# Minibinder variants against a Pirellulaceae transposase zinc-binding domain-containing protein

A lone aspartate, lying on a strand close to two arginines, stood out in the largely basic site on this target, a transposase zinc-binding domain-containing protein from Pirellulaceae.

Target sequence: MNVPTASLAAASDAMQQLNQQLNHLQRSIRQAIEAYLHSMVGQSFGTVAENQQFVRSVQALLESHGLRVRCPECGHPAILRCSRSRGSVGGVFVFDHYIQGRRTFHGGGSTLPKVSVIAKPARRSASAAS

Starting minibinder, 63 residues: QEFNYKGYSYSAEELKDQPQYELFKEYLYEQLGMDVDEIIKSNDPGYKEFAVFMFVDFIEENF

Modelled complex:
């Protein structure tokens, strides 16, 4: 029967079990995404345009699952970017963020770096950012 | 104050006049948790410069 015997305690227990299952699934999704990104470390698609398209696709994938890039050097939320660079046909991969009152870049390798992920960052106040 | 970057010159206030402004606001909020409207109102020229530079990179990479 789909009609429950009405017990608030039983309904609450079922909801809590559902929430635990959902949390497990969310963790599994994060782990699958991290495994994919780990398998891509060291790749380049040969041009800046292709590398930029790939990092945009990574951003879209993370967004659809409530995740964002975390800079592996400092732990701050960052935008993974591929920028033109002399001496690299495919450009360089950087983590672009605002730290201690200035735009800061970490990374700079010619191939995809290790990418860490975090839950969507908390809203930052303009007056409190430094 | 205008900030120059990659051949573009904007003040932070001028970002509101750009056709991509609402998309840019959403982008910066979703990726970094930053509110561009608050940045524009701030007294922090470093923060305003950041918003302008990010806008320019946003435009160039999404063409």
């Amino acid at each position: 029967m789909n009609v429950p015997t009405a017990s608030l305690a039983a309904a609450s227990d079922a909801m809590q079990q559902l929430n635990q299952q959902l949390n497990h699934l969310q963790r599994s999704i994060r782990q699958a995404i991290e495994a994919y990104l780990h398998s891509m470390v060291g790749q380049s698609f040969g041009t800046v345009a292709e590398n930029q398209q790939f990092v945009r696709s990574v951003q879209a994938l993370l967004e659809s699952h409530g995740l964002r890039v975390r800079c592996p050097e400092c732990g701050h939320p960052a935008i993974l970017r591929c920028s033109r660079s002399r001496g690299s046909v495919g450009g360089v991969f950087v983590f672009d963020h605002y730290i201690q009152g200035r735009r800061t870049f970490h990374g700079g390798g010619s191939t995809l770096p290790k990418v860490s992920v975090i839950a969507k960052p908390a809203r930052r106040s303009a007056s409190a950012a430094s | 104050q205008e900030f120059n970057y990659k051949g573009y010159s904007y003040s932070a206030e001028e970002l509101k006049d750009q056709p991509q402004y609402e998309l840019f606001k959403e982008y910066l909020y979703e990726q970094l948790g930053m509110d561009v409207d608050e940045i524009i109102k701030s007294n922090d020229p470093g923060y305003k410069e950041f918003a302008v530079f990010m806008f320019v990179d946003f435009i160039e990479e999404n063409f």

All structures and outcomes came from computational prediction, and nothing was measured in a laboratory.

The starting binder made most of its contacts through helix 2, which lay against target I79 and its neighbours, and helix 4, which crossed target R81, D96, Y98 and R103. Each round's variant was ranked against its parent, the best design up to that point.

## Round 1: M34L

The M34L variant, modelled in complex with the target, was seemingly a stronger binder and became the parent. In this binder loop, methionine had rested against target Y98 and R124, whereas leucine only grazed Y98. Binder Y47 also lost a backbone hydrogen bond to target Y98, and binder F50 lost touch with target H97. These losses did not explain the gain.

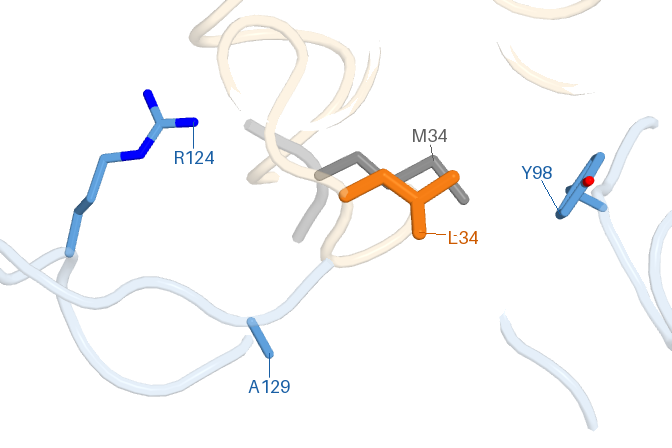
M34L near target Y98 and R124, with the old side chain in gray, the new one in orange and target residues in blue. Here and below, any dashes link polar atoms that lie close in one sampled model; the text counts only contacts that most of the models share.

## Round 2: K25Q/L32R

All told, K25Q/L32R was predicted to bind far more weakly and was dropped. On binder helix 2, K25 had made no consistent target contact, while L32 had nestled among target P77, A78, I79 and H97. The variant could not be placed reliably. A long, charged arginine in that largely nonpolar spot was the likelier cause, although the mutations were not separated.

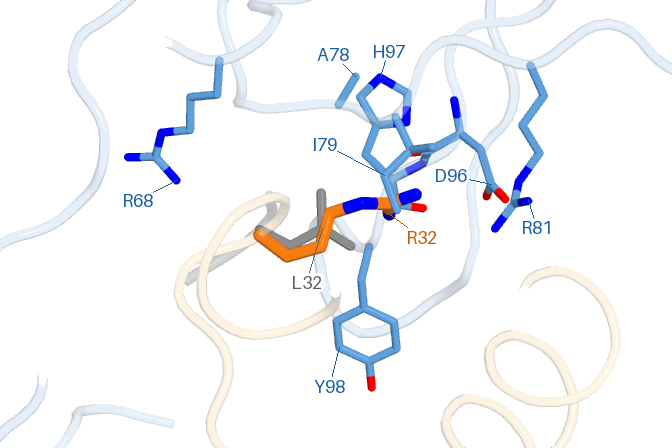
L32R laid onto the parent's pose, with target A78, I79 and H97.

## Round 3: Y5F/D35E/F50W

Given Y5F/D35E/F50W, the variant was expected to fall far short of the parent in binding and was set aside. Binder Y5, on strand 1, had hydrogen-bonded to target R103, and loop residue D35 had paired with target R124. F50, on binder helix 4, had leaned on target Y98 and R103. No dependable complex emerged. The missing hydroxyl, the longer acid or the bulkier ring could each have contributed.

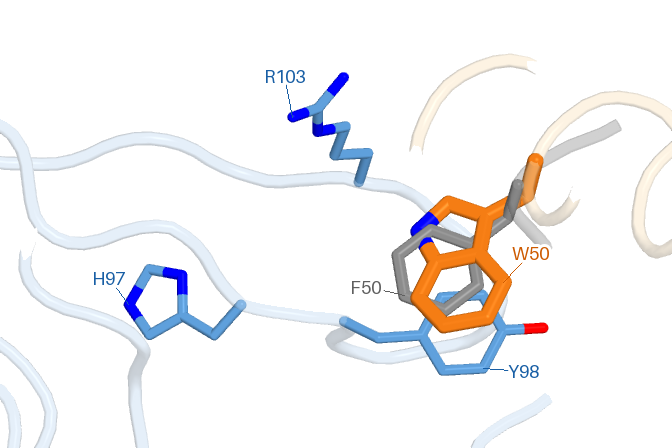
F50W beside target H97, Y98 and R103.

## Round 4: L32V

The single mutation L32V underperformed the parent by a wide margin in predicted binding and was not kept. Leucine had reached target P77, A78, I79 and H97, but with valine the binder found no convincing position. Hydrophobicity alone seemed insufficient here, perhaps because valine is shorter and, branching next to the backbone, less suited to a helix.

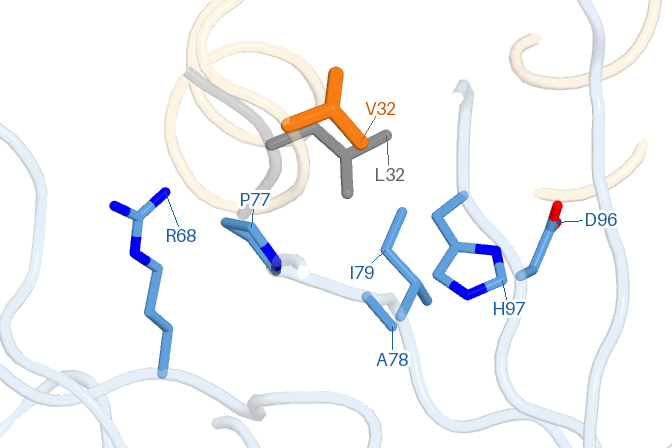
L32V laid onto the parent's pose, with target P77, A78, I79 and H97.

## Round 5: E30D

When E30D was introduced, the computed verdict for binding was improvement, and the mutation was carried forward. At this position on binder helix 2, both acids lay against target K120 and formed a salt bridge with it. The shorter aspartate may have held that pairing with less loss of flexibility, but the contacts themselves offered no explanation.

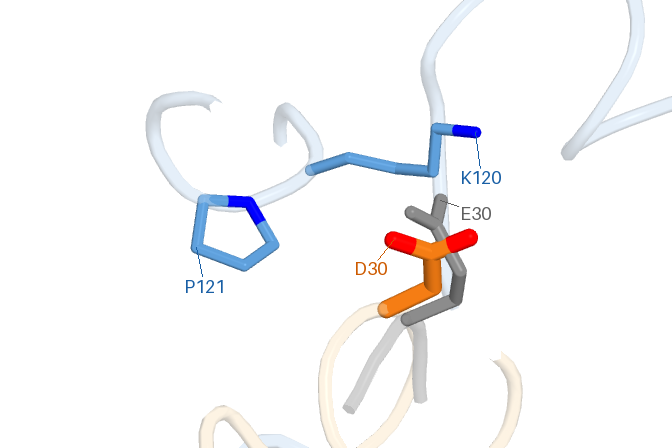
E30D beside target K120 and P121.

## Round 6: E2R/Y27F/M54Q

The E2R/Y27F/M54Q variant, built from the parent, was by far the stronger predicted binder and replaced it. On binder helix 4, M54 had simply rested against target D96, whereas Q54 hydrogen-bonded to both D96 and R81. An amide can donate to an acid while accepting from an arginine, which made this a plausible source of the gain.

On binder helix 2, F27 kept the tyrosine's contact with target I79 and added Q59. Binder position 2 had no steady partner before or after, and binder F50 regained target H97. No mutation could take sole credit.

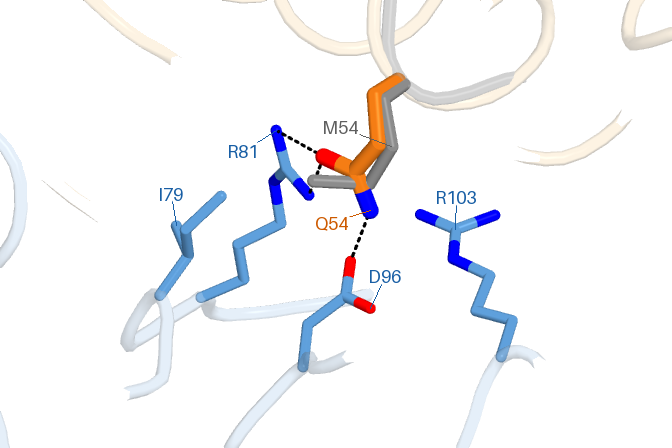
M54Q among target I79, R81, D96 and R103.

## Round 7: D30Y/Y47L

Modelled with the target, D30Y/Y47L appeared to be a stronger binder, and both mutations were retained. Binder D30 had paired with target K120 but sat near the like charge of E63. Tyrosine spread across target E63, L67, R68 and K120 and hydrogen-bonded to the L67 backbone. Broader packing and relief of repulsion may have outweighed the lost salt bridge.

On binder helix 4, L47 stayed against target Y98 and recovered the backbone hydrogen bond, so either mutation could have helped. Binder E26 also gained a salt bridge to target R124, while binder Q31 left target Q59.

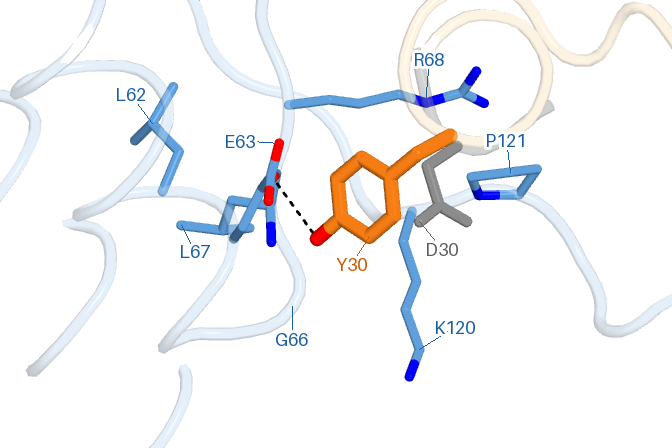
D30Y with target E63, L67, R68 and K120.

## Round 8: Q54H

Overall, Q54H was predicted to bind much more weakly, so glutamine stayed. Histidine preserved the hydrogen bonds to target R81 and D96 and also pressed against D96 and R103, while binder L47 lost its backbone bond to target Y98. The rigid ring may have fitted less comfortably, but the contacts accounted poorly for so large a drop.

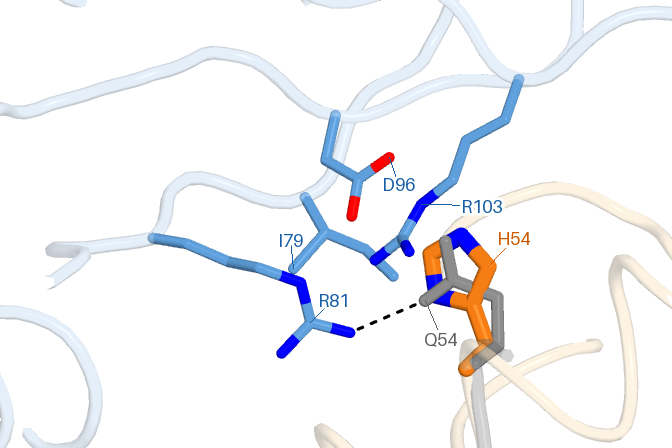
Q54H among target R81, D96 and R103.

## Round 9: F50E

With F50E, binding was expected to fall well below that of the parent, which was kept. The binder's phenylalanine had covered target H97, Y98 and R103, and the glutamate variant had no reliable placement. An acid might have seemed a natural partner for R103, but it apparently could not replace the ring's broad packing surface.

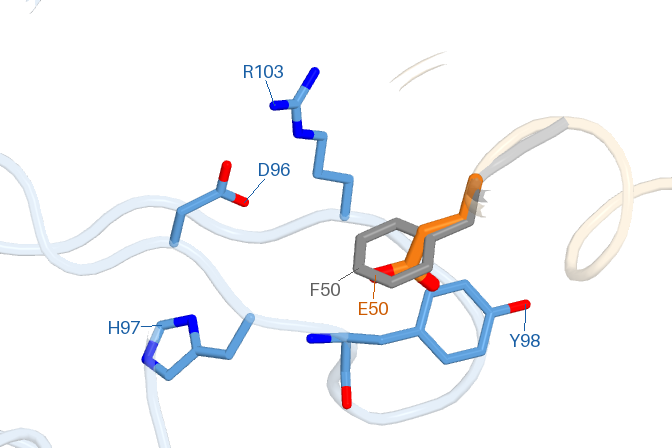
F50E laid onto the parent's pose, with target D96, H97, Y98 and R103.

## Round 10: Y30E/Q54R

The pair Y30E/Q54R greatly underperformed the parent in computed binding and was discarded. Binder E30 formed salt bridges with target K120 and R123 but gave up the tyrosine's contacts with E63, L67 and R68. Binder R54 traded glutamine's hydrogen bonds for contact with target I79 and a salt bridge to D96, bringing its positive charge close to R81 and R103.

Binder K6 also came near target R81, and binder L47 lost its backbone bond. Repulsion and reduced packing probably outweighed the new ion pairs, though each mutation's share remained unknown.

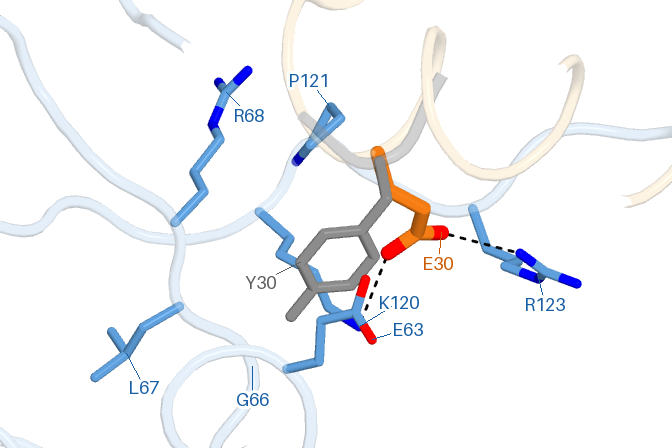
Y30E with target E63, R68, K120 and R123.

## Round 11: Q54K

Once Q54K was introduced, the predicted verdict for binding was severe impairment, and the parent stood. Glutamine had linked target R81 and D96, whereas lysine yielded no trustworthy complex. Lysine could in principle pair with the aspartate, but it cannot accept a hydrogen bond from R81 and was probably repelled by the nearby arginines.

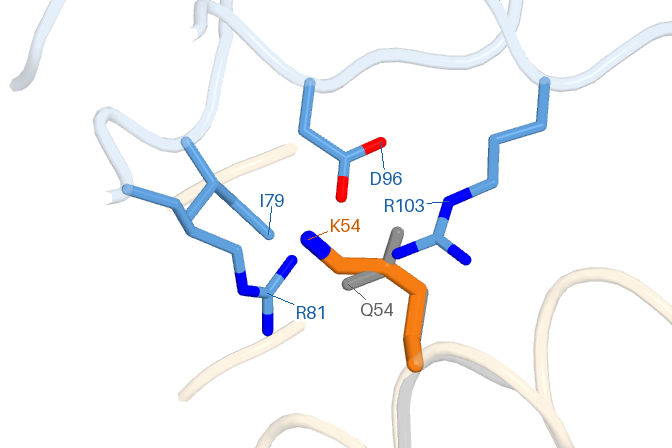
Q54K laid onto the parent's pose, with target R81, D96 and R103.

## Round 12: G33Q/F53E/N62T

Made from the parent, G33Q/F53E/N62T was the weaker binder in the prediction and went no further. Binder loop residue G33 had only brushed target R68 and P121, and glutamine settled against P121. On binder helix 4, E53 turned a marginal contact with target R103 into a salt bridge, while position 62 still scarcely reached target R56. Binder E26 lost its pairing with target R124. The added contacts did not explain the decline; losing glycine's backbone freedom was one possibility.

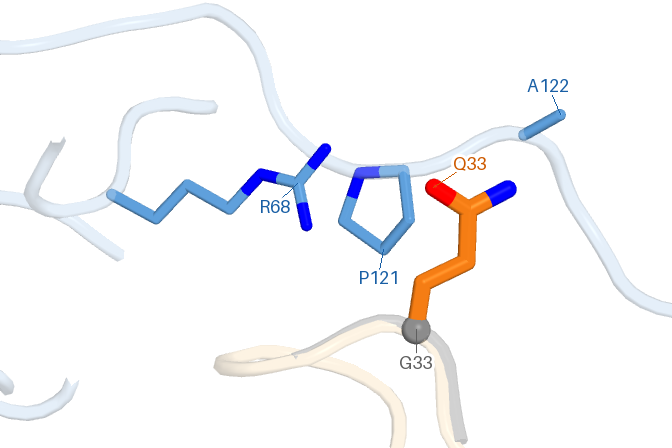
G33Q near target R68, P121 and A122.

## Round 13: Q31E/E61D

In the modelled complex, Q31E/E61D seemed a weaker binder and was not adopted. On binder helix 2, E31 retained contact with target I79 and a backbone bond to R68 but lost glutamine's hydrogen bond to E63, an unsuitable partner for another acid. On binder helix 4, the shorter D61 kept the backbone bond to target R56 and the salt bridge to R81, but no longer lay against R81. Binder Y30 and L32 also shed some packing. Either mutation could have been responsible.

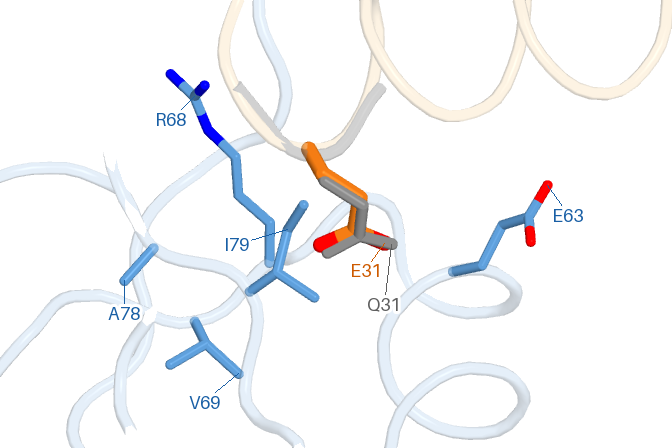
Q31E with target E63, R68 and I79.

## Round 14: L32W/F53R

Taken together, L32W/F53R was predicted to bind far more weakly and was rejected. Binder L32 had fitted against target A78, I79 and H97, while F53 had just skimmed target R103. The variant's position on the target was unresolved. Tryptophan may have overfilled the leucine's space, and the new arginine may have repelled R103.

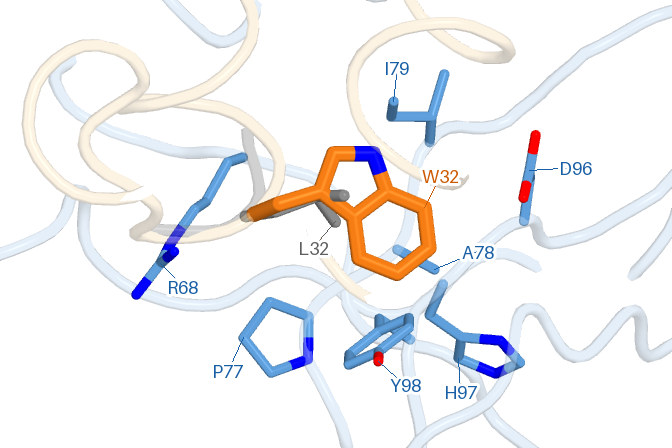
L32W laid onto the parent's pose, with target A78, I79 and H97.

## Round 15: D57E

Given D57E, the variant was expected to roughly equal the parent in binding, and aspartate was kept. Both acids, on binder helix 4, lay against target R81 and paired with R103. Glutamate avoided the close approach to target D96, but binder E26 lost its salt bridge and binder L32 exchanged target H97 for P77. The preserved charge pairing probably made either length acceptable.

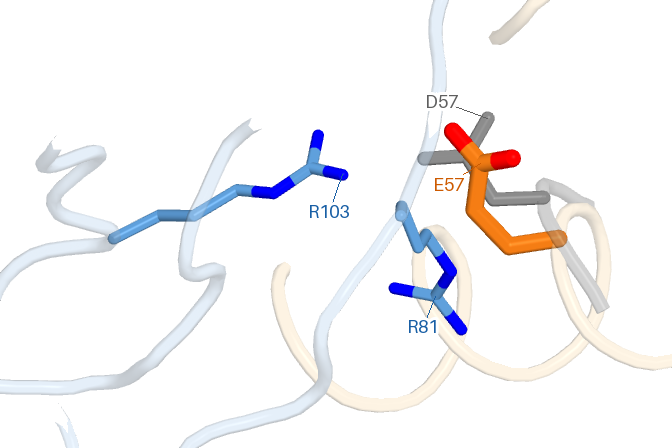
D57E beside target R81 and R103.

## Round 16: F50Y/D57E

The combination F50Y/D57E approximately matched the parent in predicted binding and did not replace it. Binder Y50 maintained the ring contacts with target H97, Y98 and R103 and added a hydrogen bond to D96. Binder E57 again engaged target R81 and R103, while binder E61 lost its backbone bond to target R56. Since D57E alone had been neutral, the extra hydroxyl appeared tolerated without net benefit.

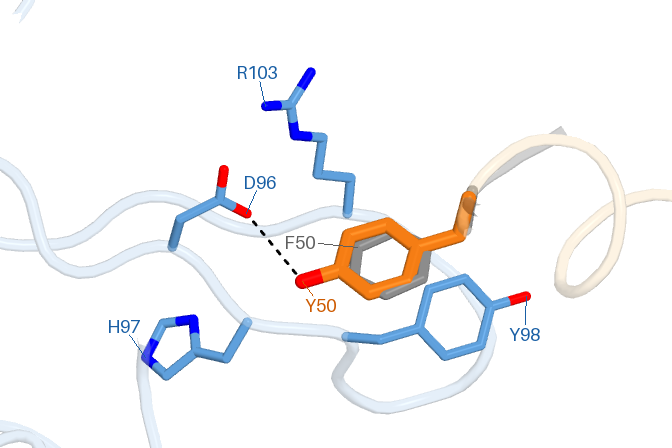
F50Y with target D96, H97, Y98 and R103.

## Round 17: L32Y/G46W/F50A

With L32Y/G46W/F50A introduced, the computed verdict for binding was a large impairment, leaving the parent in place. Binder L32 had sat against target A78, I79 and H97, and F50 against H97, Y98 and R103. G46, on binder helix 4, had hardly met target Y98. No credible arrangement remained. Crowding at positions 32 and 46 and a cavity at 50 were all possible causes.

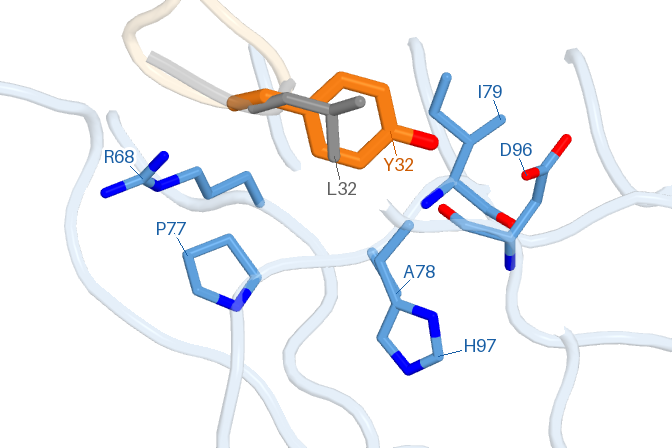
L32Y laid onto the parent's pose, with target A78, I79 and H97.

## Round 18: F27Y

The F27Y variant, built from the parent, was predicted to be neither clearly stronger nor weaker, so phenylalanine stayed. Either ring met target I79, and tyrosine also reached Q59. Binder Q31 and D35 picked up contacts with target Q59 and R124 respectively, while binder E26 lost its salt bridge. This reversal suggested that Y27F had contributed little in round 6, although the surrounding sequence had since changed.

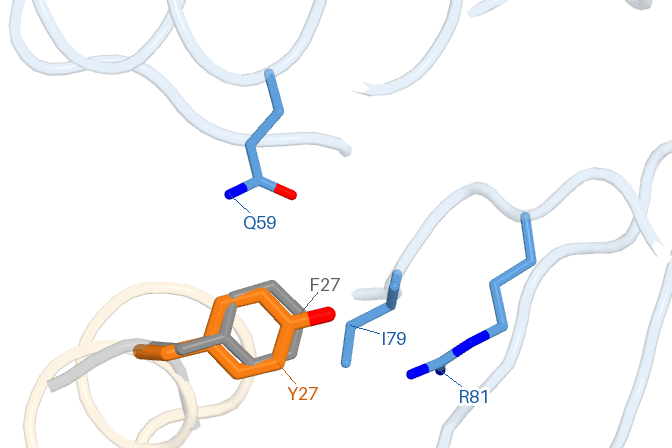
F27Y near target Q59, I79 and R81.

## The combined mutations: E2R/Y27F/E30Y/M34L/Y47L/M54Q

The best design was the round 7 variant, which ranked far above the start in predicted binding and had a confidently modelled interface.

Final sequence: QRFNYKGYSYSAEELKDQPQYELFKEFLYYQLGLDVDEIIKSNDPGLKEFAVFQFVDFIEENF

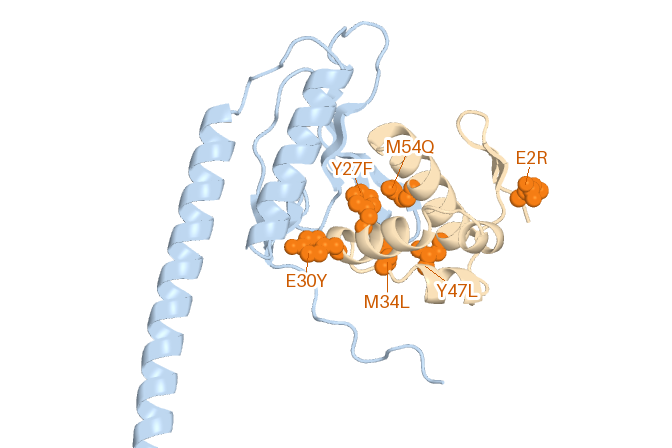
The whole final complex, with the target in pale blue, the binder in pale orange and side chains that differ from the start as orange spheres.

## What this target wanted from a binder

The predictions favored two packing anchors on the binder: leucine at 32, against target A78, I79 and H97, and phenylalanine or tyrosine at 50, against target H97, Y98 and R103. L32V and F50E were each very costly alone. Arginine or aromatics at 32, and tryptophan or alanine at 50, also fared badly, though only tested alongside other mutations.

At binder position 54, the preference was for a neutral glutamine bridging target R81 and D96. Histidine, lysine and, in a double mutant, arginine all ranked far lower. Acids suited binder positions 57 and 61, facing target R103 and R81, with either length accepted at 57.

Around this core, the favored binder carried an aromatic ring at 27, tyrosine at 30, glutamine at 31 and leucines at 34 and 47, although the evidence for Y30, Q31 and L47 came from combined mutations. The predictions argued against resizing the leucine anchor, placing positive charge beside the target's arginines, or trading aromatic packing for a salt bridge.